The starting design is an 85-residue helical minibinder that lies against a DUF1343 domain-containing protein from bacteria, mainly along its fourth and fifth helices.

Target sequence: MTEATLYPGVCLVEATNVSVGRGTETPFELVGAPWIDGRKLAEALNRAGLGGVRFVPVRFTPKASVHKDVECGGINIIITDRRTFEPVMTGVEIAAQIEKLYKATFTSDKVNRLLVNQKVFDAFRMGSDAGALRQIWTSDLDGFKAIRRKYLLY

Starting binder: SRFLEELAELDEELVDYKIEEFKEEGVSEEEARELVEDFKELLRLIIEKGSPKLLFEGYILFAFAPSYDRLVIMKEYVREEVESL

Folding the sequences together gives this model.
């Protein structure tokens, strides 16, 4: 049940170079990599104002998938209120904070496009009109498409 | 808004990419296109219900779910959220 609640968000960082805890006793409750400082990541996420969730720094060694048999630093995702928990936005914030802290290591075309969507949504909440929103979306998407075509990634 | 409606129509290049990805997983083009149409219908319903937040979340799940089977699960999640509106 906890896994099903977390997965709509955690799936957004699956298929990247971070582990989502597969091969542990608590898959989808752990997110990490060998190059992540769990204390820094947990601190950043806990400051983000996400509802119904807290993040605890951990170390873990996944026994499957990304970083199999490699000790990782990361976070344990603790749901504190299932009614206020927002799984998709939590996953977006996890990706955003990892990108912010570890840009040179955690770069992926899919994550870059995800973060463009966050930027547009934030502008919408602040009252930007449709023209301004389209400009943000089109400008960042065109840059992403140019990078993708060069490398044929997404 | 017009931008939100355009988002809900899903970019054709994105749809083509997802269809090919699902076909590589062994899903028929017919099944893959059916899932895409189901998702588009949900996104249109979200616009009708006036939830821009859920629209962005639904779009994100469509674009970034790692497989056909996972996207089927995410479709159910979105449907349940729409019914809660």
């Amino acid at each position: 049940m906890t896994e099903a609640t977390l997965y709509p968000g955690v799936c957004l960082v699956e298929a990247t170079n971070v582990s989502v805890g597969r091969g542990t006793e608590t898959p989808f409750e752990l997110v990490g990599a060998p190059w992540i400082d769990g204390r820094k990541l947990a601190e950043a996420l806990n400051r983000a104002g996400l509802g119904g969730v807290r993040f605890v720094p951990v170390r873990f060694t996944p026994k499957a998938s990304v970083h199999k048999d490699v000790e990782c630093g990361g976070i344990n995702i603790i749901i504190t209120d299932r009614r206020t928990f927002e799984p998709v936005m939590t996953g977006v914030e996890i990706a955003a904070q990892i990108e912010k802290l570890y840009k040179a290591t955690f770069t992926s075309d899919k994550v870059n496009r995800l973060l463009v969507n966050q930027k547009v949504f934030d502008a919408f909440r602040m009252g930007s009109d449709a023209g301004a929103l389209r400009q943000i979306w089109t400008s960042d998407l065109d840059g992403f498409k140019a990078i993708r075509r060069k490398y044929l990634l997404y | 808004s017009r931008f939100l409606e355009e988002l809900a129509e899903l970019d054709e290049e994105l749809v083509d990419y997802k269809i090919e990805e699902f076909k590589e997983e062994g899903v028929s083009e017919e099944e893959a296109r059916e899932l895409v149409e189901d998702f588009k219908e949900l996104l249109r319903l979200i616009i009708e219900k006036g939830s821009p937040k859920l629209l962005f979340e639904g779009y994100i799940l469509f674009a970034f779910a790692p497989s056909y089977d996972r996207l089927v699960i995410m479709k159910e999640y979105v449907r349940e959220e729409v019914e809660s509106l």

The binder's I60, L61 and F64 cover a largely nonpolar target surface around P8, L12, V88 and L114, while its M74 and Y77 meet target P8. From the first helix, F3 and L7 reach target W137. All structures here are computed, so every effect on binding is a prediction, not a measurement.

## Positions 14 and 63

What do L14->Y and A63->S do, where neither helical residue keeps hold of the target? The mutant is expected to be a weaker binder than the start. It cannot be placed reliably, and the contacts do not explain why.

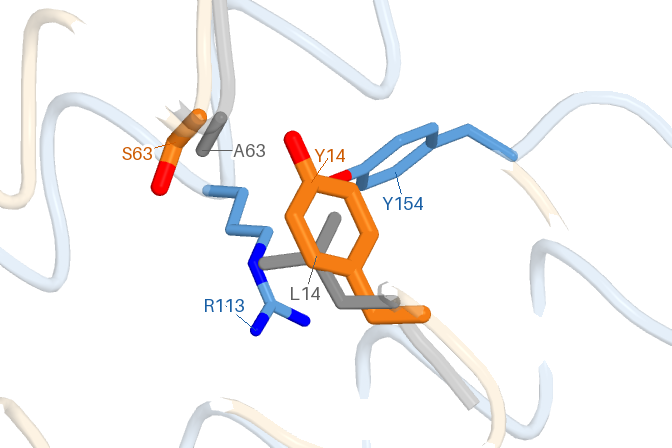
L14->Y and A63->S near target R113 and Y154, with old side chains gray, new ones orange and target residues blue. Each close-up shows one of several predicted models, with close polar atoms joined by dashes; the text goes by what most predictions agree on, which may be fewer bonds.

## Positions 17 and 63

How about Y17->F with A63->L, when Y17 only grazes target K110 and A63 has no regular partner? Weaker binding is expected, and the placement is uncertain. Leucine may crowd a site sized for alanine, though the lost tyrosine hydroxyl could also matter.

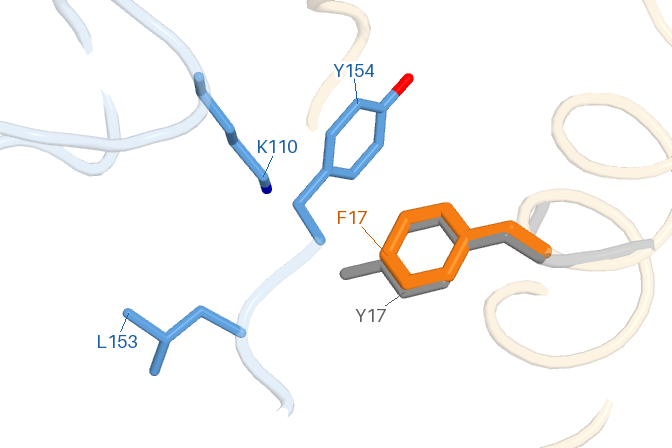
Y17->F near target K110, L153 and Y154.

## Positions 17 and 56

What if Y17->K, at that same edge, accompanies F56->Y, whose ring rests on target V120? This should be a much weaker binder, with no dependable fit. Perhaps the lysine repels target K110, or the added hydroxyl is costly to bury.

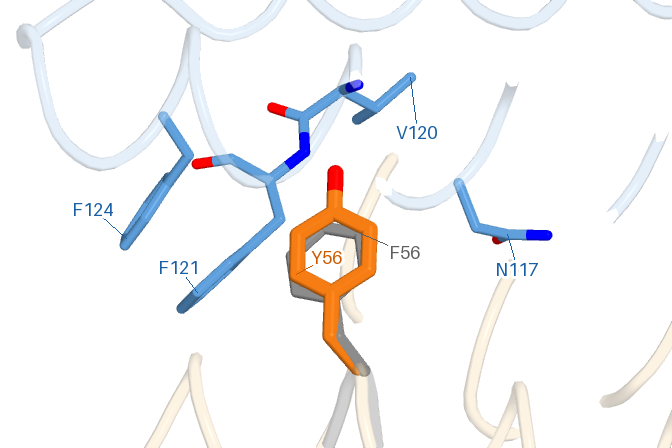
F56->Y near target N117, V120, F121 and F124.

## Positions 57 and 59

What follows from E57->G and Y59->L, in the fourth helix? E57 lies against target V88 and M89, near the like-charged E86, and Y59 meets target N117. The prediction is a far weaker binder, whose position is unresolved. Glycine gives up side-chain packing and may loosen this central helix.

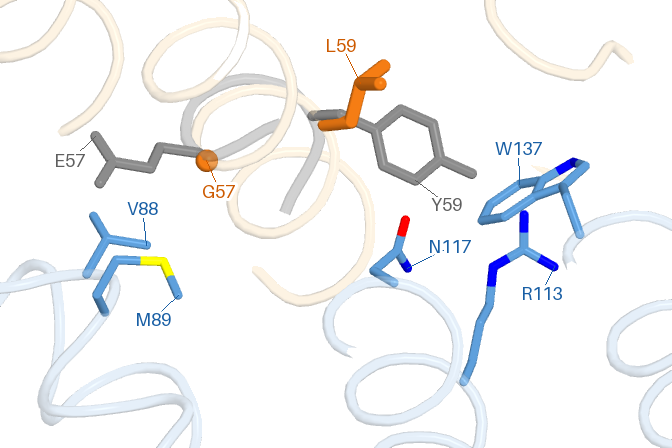
E57->G and Y59->L near target V88, M89 and N117.

## Positions 14 and 57

And L14->F, at a site with no lasting contact, plus E57->L, beside target V88 and M89? The mutant is expected to bind much more weakly and has no clear placement. Leucine looks well suited to those nonpolar neighbors, so the contacts offer little explanation.

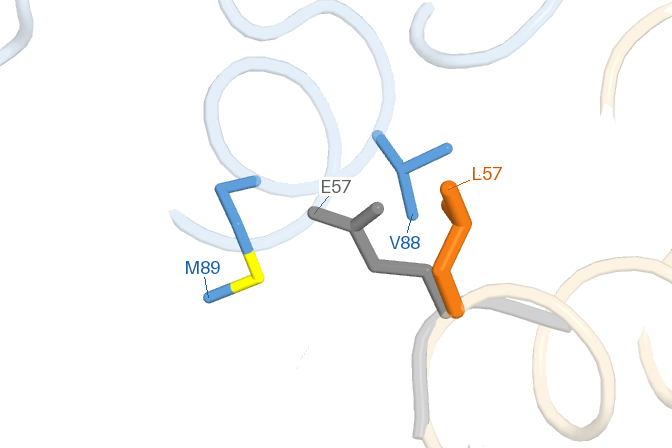
E57->L beside target V88 and M89.

## Positions 74 and 77

What happens with M74->L and Y77->W in the fifth helix? M74 touches target Y7 and P8, and Y77 touches target P8 and P87. This mutant is expected to be a stronger binder and becomes the best design so far, carrying both changes forward.

The old contacts remain, while L74 adds target C11 and W77 adds target V88. The binder's E57 also no longer sits close to target E86. Leucine and the broader tryptophan ring probably cover this nonpolar patch more fully, though their shares cannot be separated.

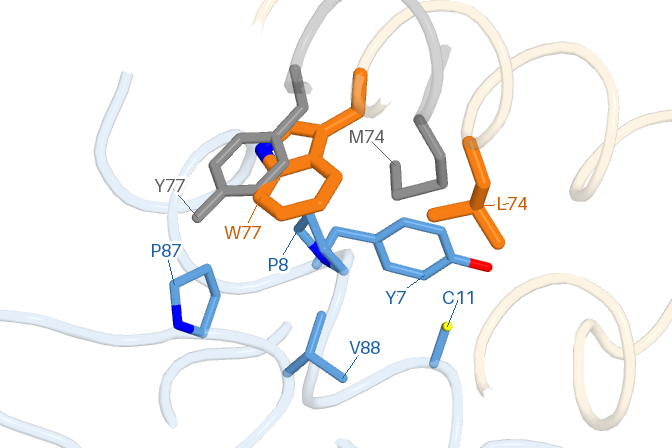
M74->L and Y77->W with target Y7, P8, C11, P87 and V88.

## Positions 53 and 63

How does K53->S fare with A63->M? K53 now leans on target E86 and F124, while A63 still lacks a partner. A much weaker binder than the best design so far is expected, with no settled position. Serine has neither lysine's reach nor its charge, and methionine may be too bulky.

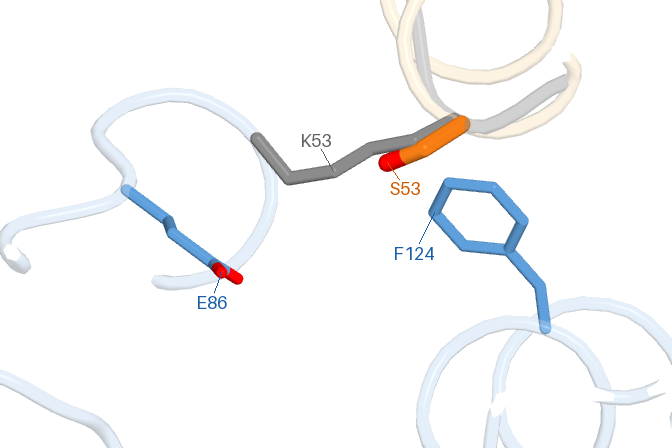
K53->S near target E86 and F124.

## Positions 9 and 60

What about E9->K, in a loop clear of the target, with I60->M, which sits against target L12 and F121? The expected result is a weaker binder.

K9 stays unengaged, M60 meets target V92 and L115 instead, and the binder shifts. Its F56 trades target V120 for R134, and its R70 loses a salt bridge to target E14. Flexible methionine may seat the helix less well than branched isoleucine.

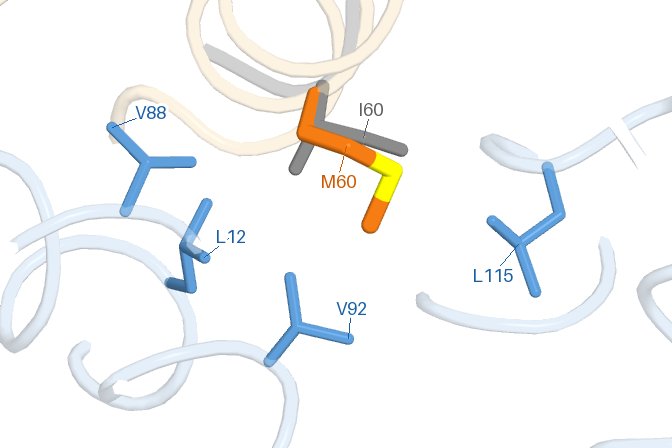
I60->M among target L12, V88, V92 and L115.

## Positions 6 and 61

What comes of E6->Y, which has no regular contact, and L61->F, which nestles against target P8 and V88? Binding is predicted to be far weaker, and no trustworthy arrangement emerges. The site may be shaped too closely around leucine to take a ring.

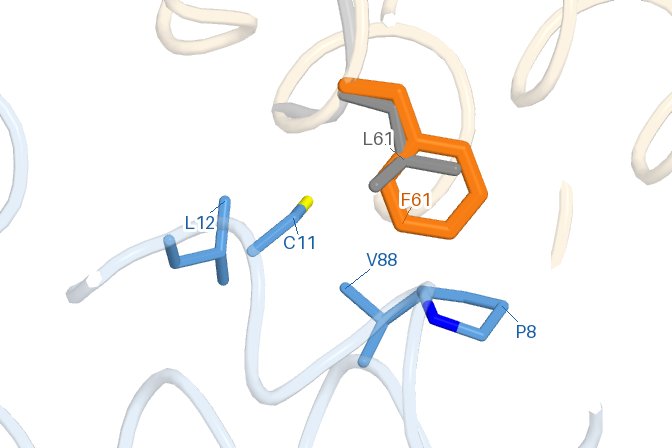
L61->F near target P8, C11, L12 and V88.

## Positions 4 and 57

Suppose L4->F, at an unengaged first-helix position, joins E57->R, beside target V88? This is expected to be a much weaker binder, without a reliable placement. Arginine could in principle attract target E86, so charge alone does not explain the result.

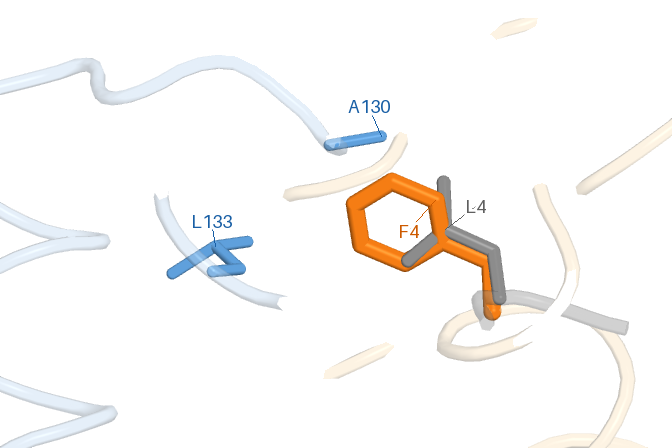
L4->F near target A130 and L133.

## Positions 61 and 77

What do L61->I and W77->T do, when both old residues touch target P8 and V88, and W77 also reaches target P87? The mutant should be a far weaker binder, and its fit is uncertain. Threonine cannot cover what tryptophan does, and isoleucine's different branching may add to the loss.

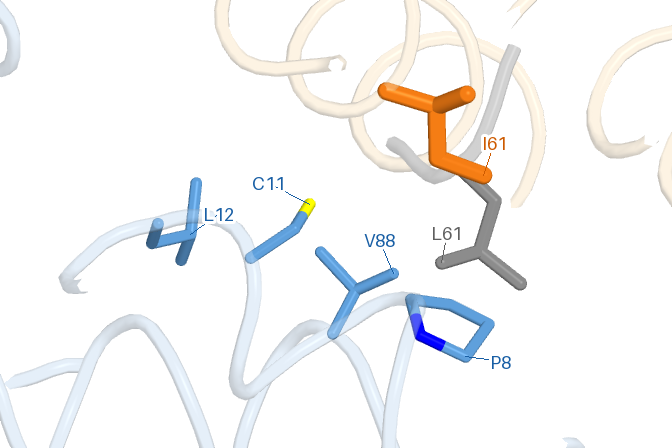
L61->I near target P8, C11, L12 and V88.

## Positions 7 and 60

How do L7->V, against target W137, and I60->E, against target L12 and F121, turn out? Much weaker binding is expected, with no convincing placement. Burying a charge among nonpolar side chains is a likely cost, and valine also shortens the first helix's reach.

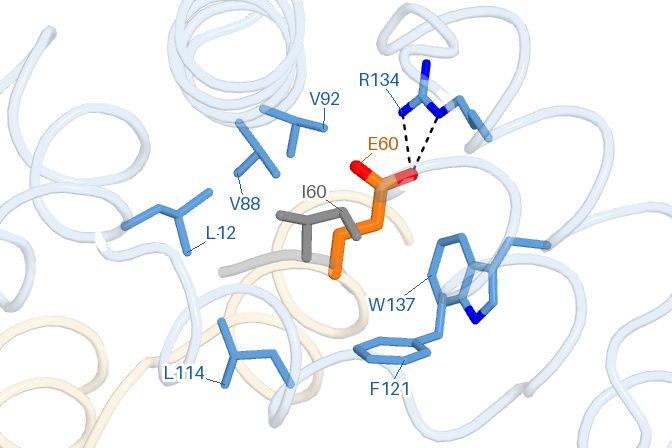
I60->E among target L12, V88, V92, L114 and F121.

## Positions 21 and 54

What of E21->K and L54->K, where E21 forms a salt bridge with target K110 and L54 has no lasting contact? The mutant is expected to bind about as well as the best design so far, which stays unchanged.

Neither lysine engages the target, and the bridge from binder R70 to target E14 also goes. These salt bridges may contribute little, as is common where water competes for the charges.

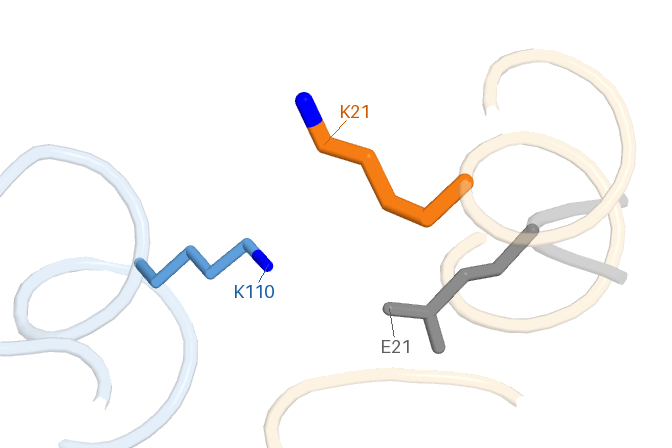
E21->K near target K110.

## Positions 52 and 74

What if P52->F, which just brushes target F124, comes with L74->I, which touches target Y7, P8 and C11? A far weaker binder is predicted, its position left in doubt. Removing proline may disturb the start of the fourth helix, or isoleucine may fit the patch poorly.

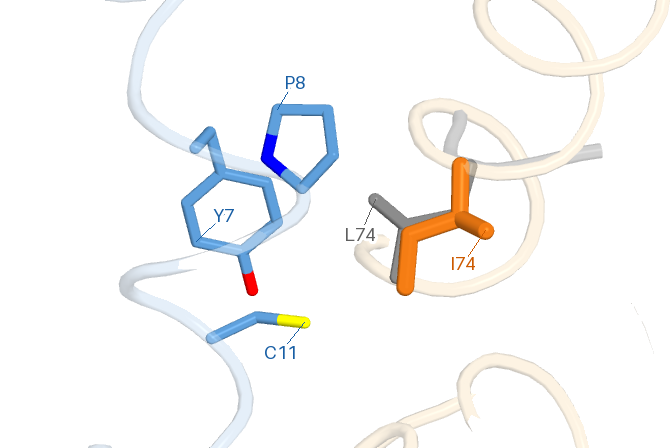
L74->I beside target Y7, P8 and C11.

## Positions 6 and 60

And E6->S, away from the contacts, with I60->R, against target L12 and F121? This mutant is expected to be a much weaker binder and cannot be placed with confidence. Together with the glutamate mutant, it suggests that position 60 resists either charge.

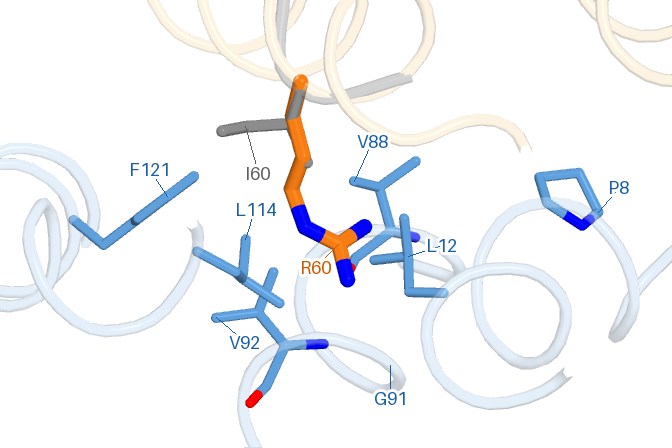
I60->R among target L12, V88, V92, L114 and F121.

## Positions 57 and 70

What results from E57->K and R70->K? E57 touches target V88, while R70 stacks against and hydrogen-bonds to target Y7 and pairs with target E14, near R22. Expected binding is far weaker, with no clear fit. Lysine lacks arginine's flat, hydrogen-bonding tip, but the change at 57 could equally be responsible.

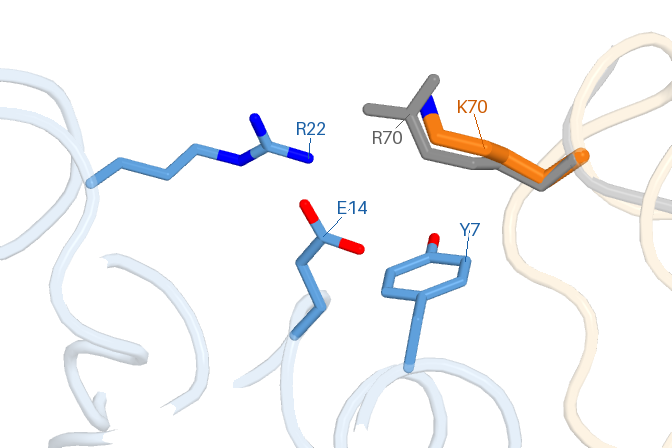
R70->K near target Y7, E14 and R22.

## Positions 3 and 57

How about F3->Y, whose ring meets target R134 and W137, with E57->R, next to target V88? The mutant should be a much weaker binder, with an unreliable placement. Every mutant replacing E57 fares badly, which suggests glutamate matters there, although each carries a second change.

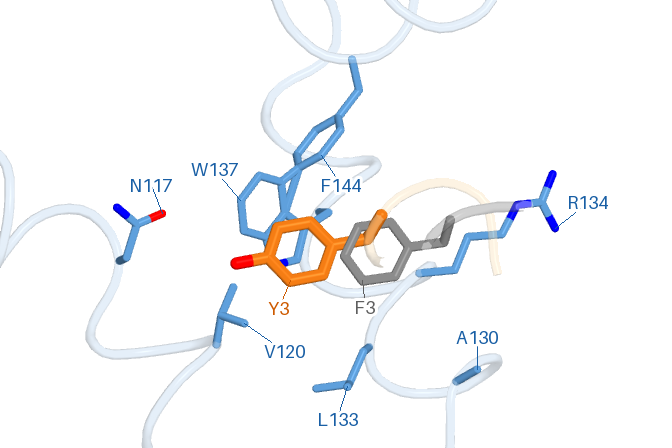
F3->Y near target V120, R134 and W137.

## Positions 64 and 73

What happens with F64->V and I73->F? F64 lies against target K110, R113 and L114, and I73, in the fifth helix, has no regular partner. A stronger binder is expected, and both changes enter the best design so far.

V64 meets target L12 and V111, and F73 reaches target A4 and Y7. The binder's L14 and Y17 gain target L114, although its R70 loses the bridge to target E14. The smaller valine may let the second helix approach while the new ring extends the nonpolar contact, but neither change is tested alone.

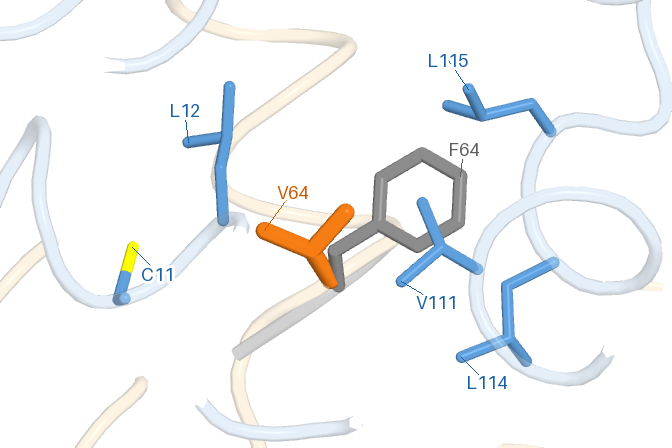
F64->V among target C11, L12, V111, L114 and L115.

## Positions 11 and 47

What do D11->P and I47->N do? D11, in a loop, touches target V116, and I47, in the third helix, touches target Y151. The mutant is expected to be a stronger binder, and both changes are kept.

P11 stays on target V116, N47 makes no lasting contact, and the binder shifts. Its E13 gains target V116 and its E21 pairs with target R113, while its L14 and Y17 leave target L114. Proline may stiffen the loop and suit valine better than a charge does, though the change at 47 may also help.

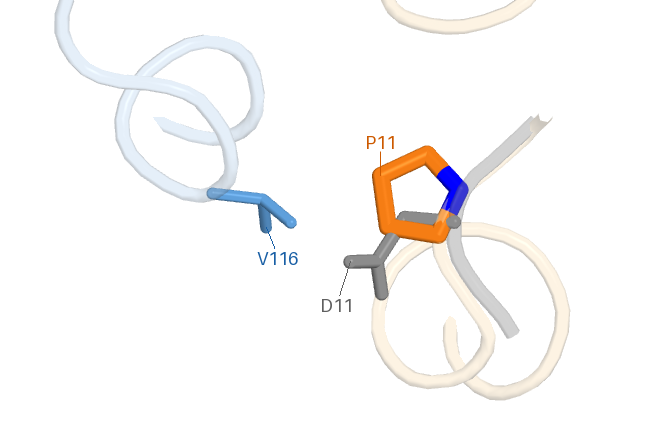
D11->P beside target V116.

## What the target favors

The best design overall combines D11->P, I47->N, F64->V, I73->F, M74->L and Y77->W. It has a confidently modeled interface and is expected to be a much stronger binder than the start.

Final binder: SRFLEELAELPEELVDYKIEEFKEEGVSEEEARELVEDFKELLRLINEKGSPKLLFEGYILFAVAPSYDRLVFLKEWVREEVESL

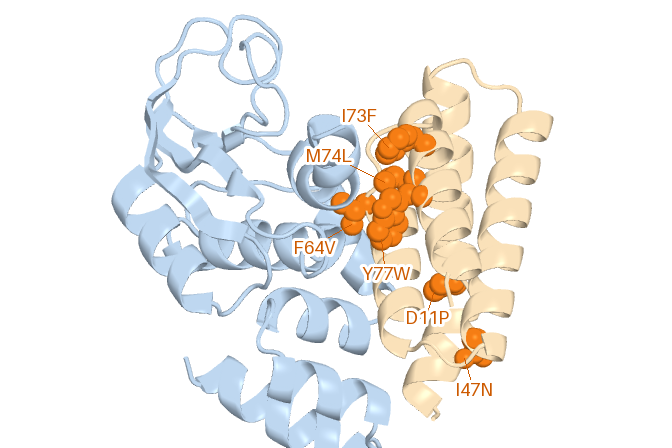
The final complex, with the target pale blue, the binder pale orange and changed side chains as orange spheres.

The predictions favor a nonpolar, closely fitted center: binder I60, L61 and a compact V64 against target P8, L12, V88, V111 and L114. Beside it, they favor aromatic rings at 73 and 77 and leucine at 74, covering target A4, Y7, P8, C11 and P87. On the other flank, binder F3, F56 and Y59 cover the surface around target V120 and W137, and P11 meets target V116.

They also favor keeping binder K53, E57 and R70, and alanine at 63, while the salt bridge from E21 appears dispensable. They disfavor charge or methionine at 60, reshaping L61, and a small side chain at 77. Since all changes come in pairs, these single-position preferences remain inferences.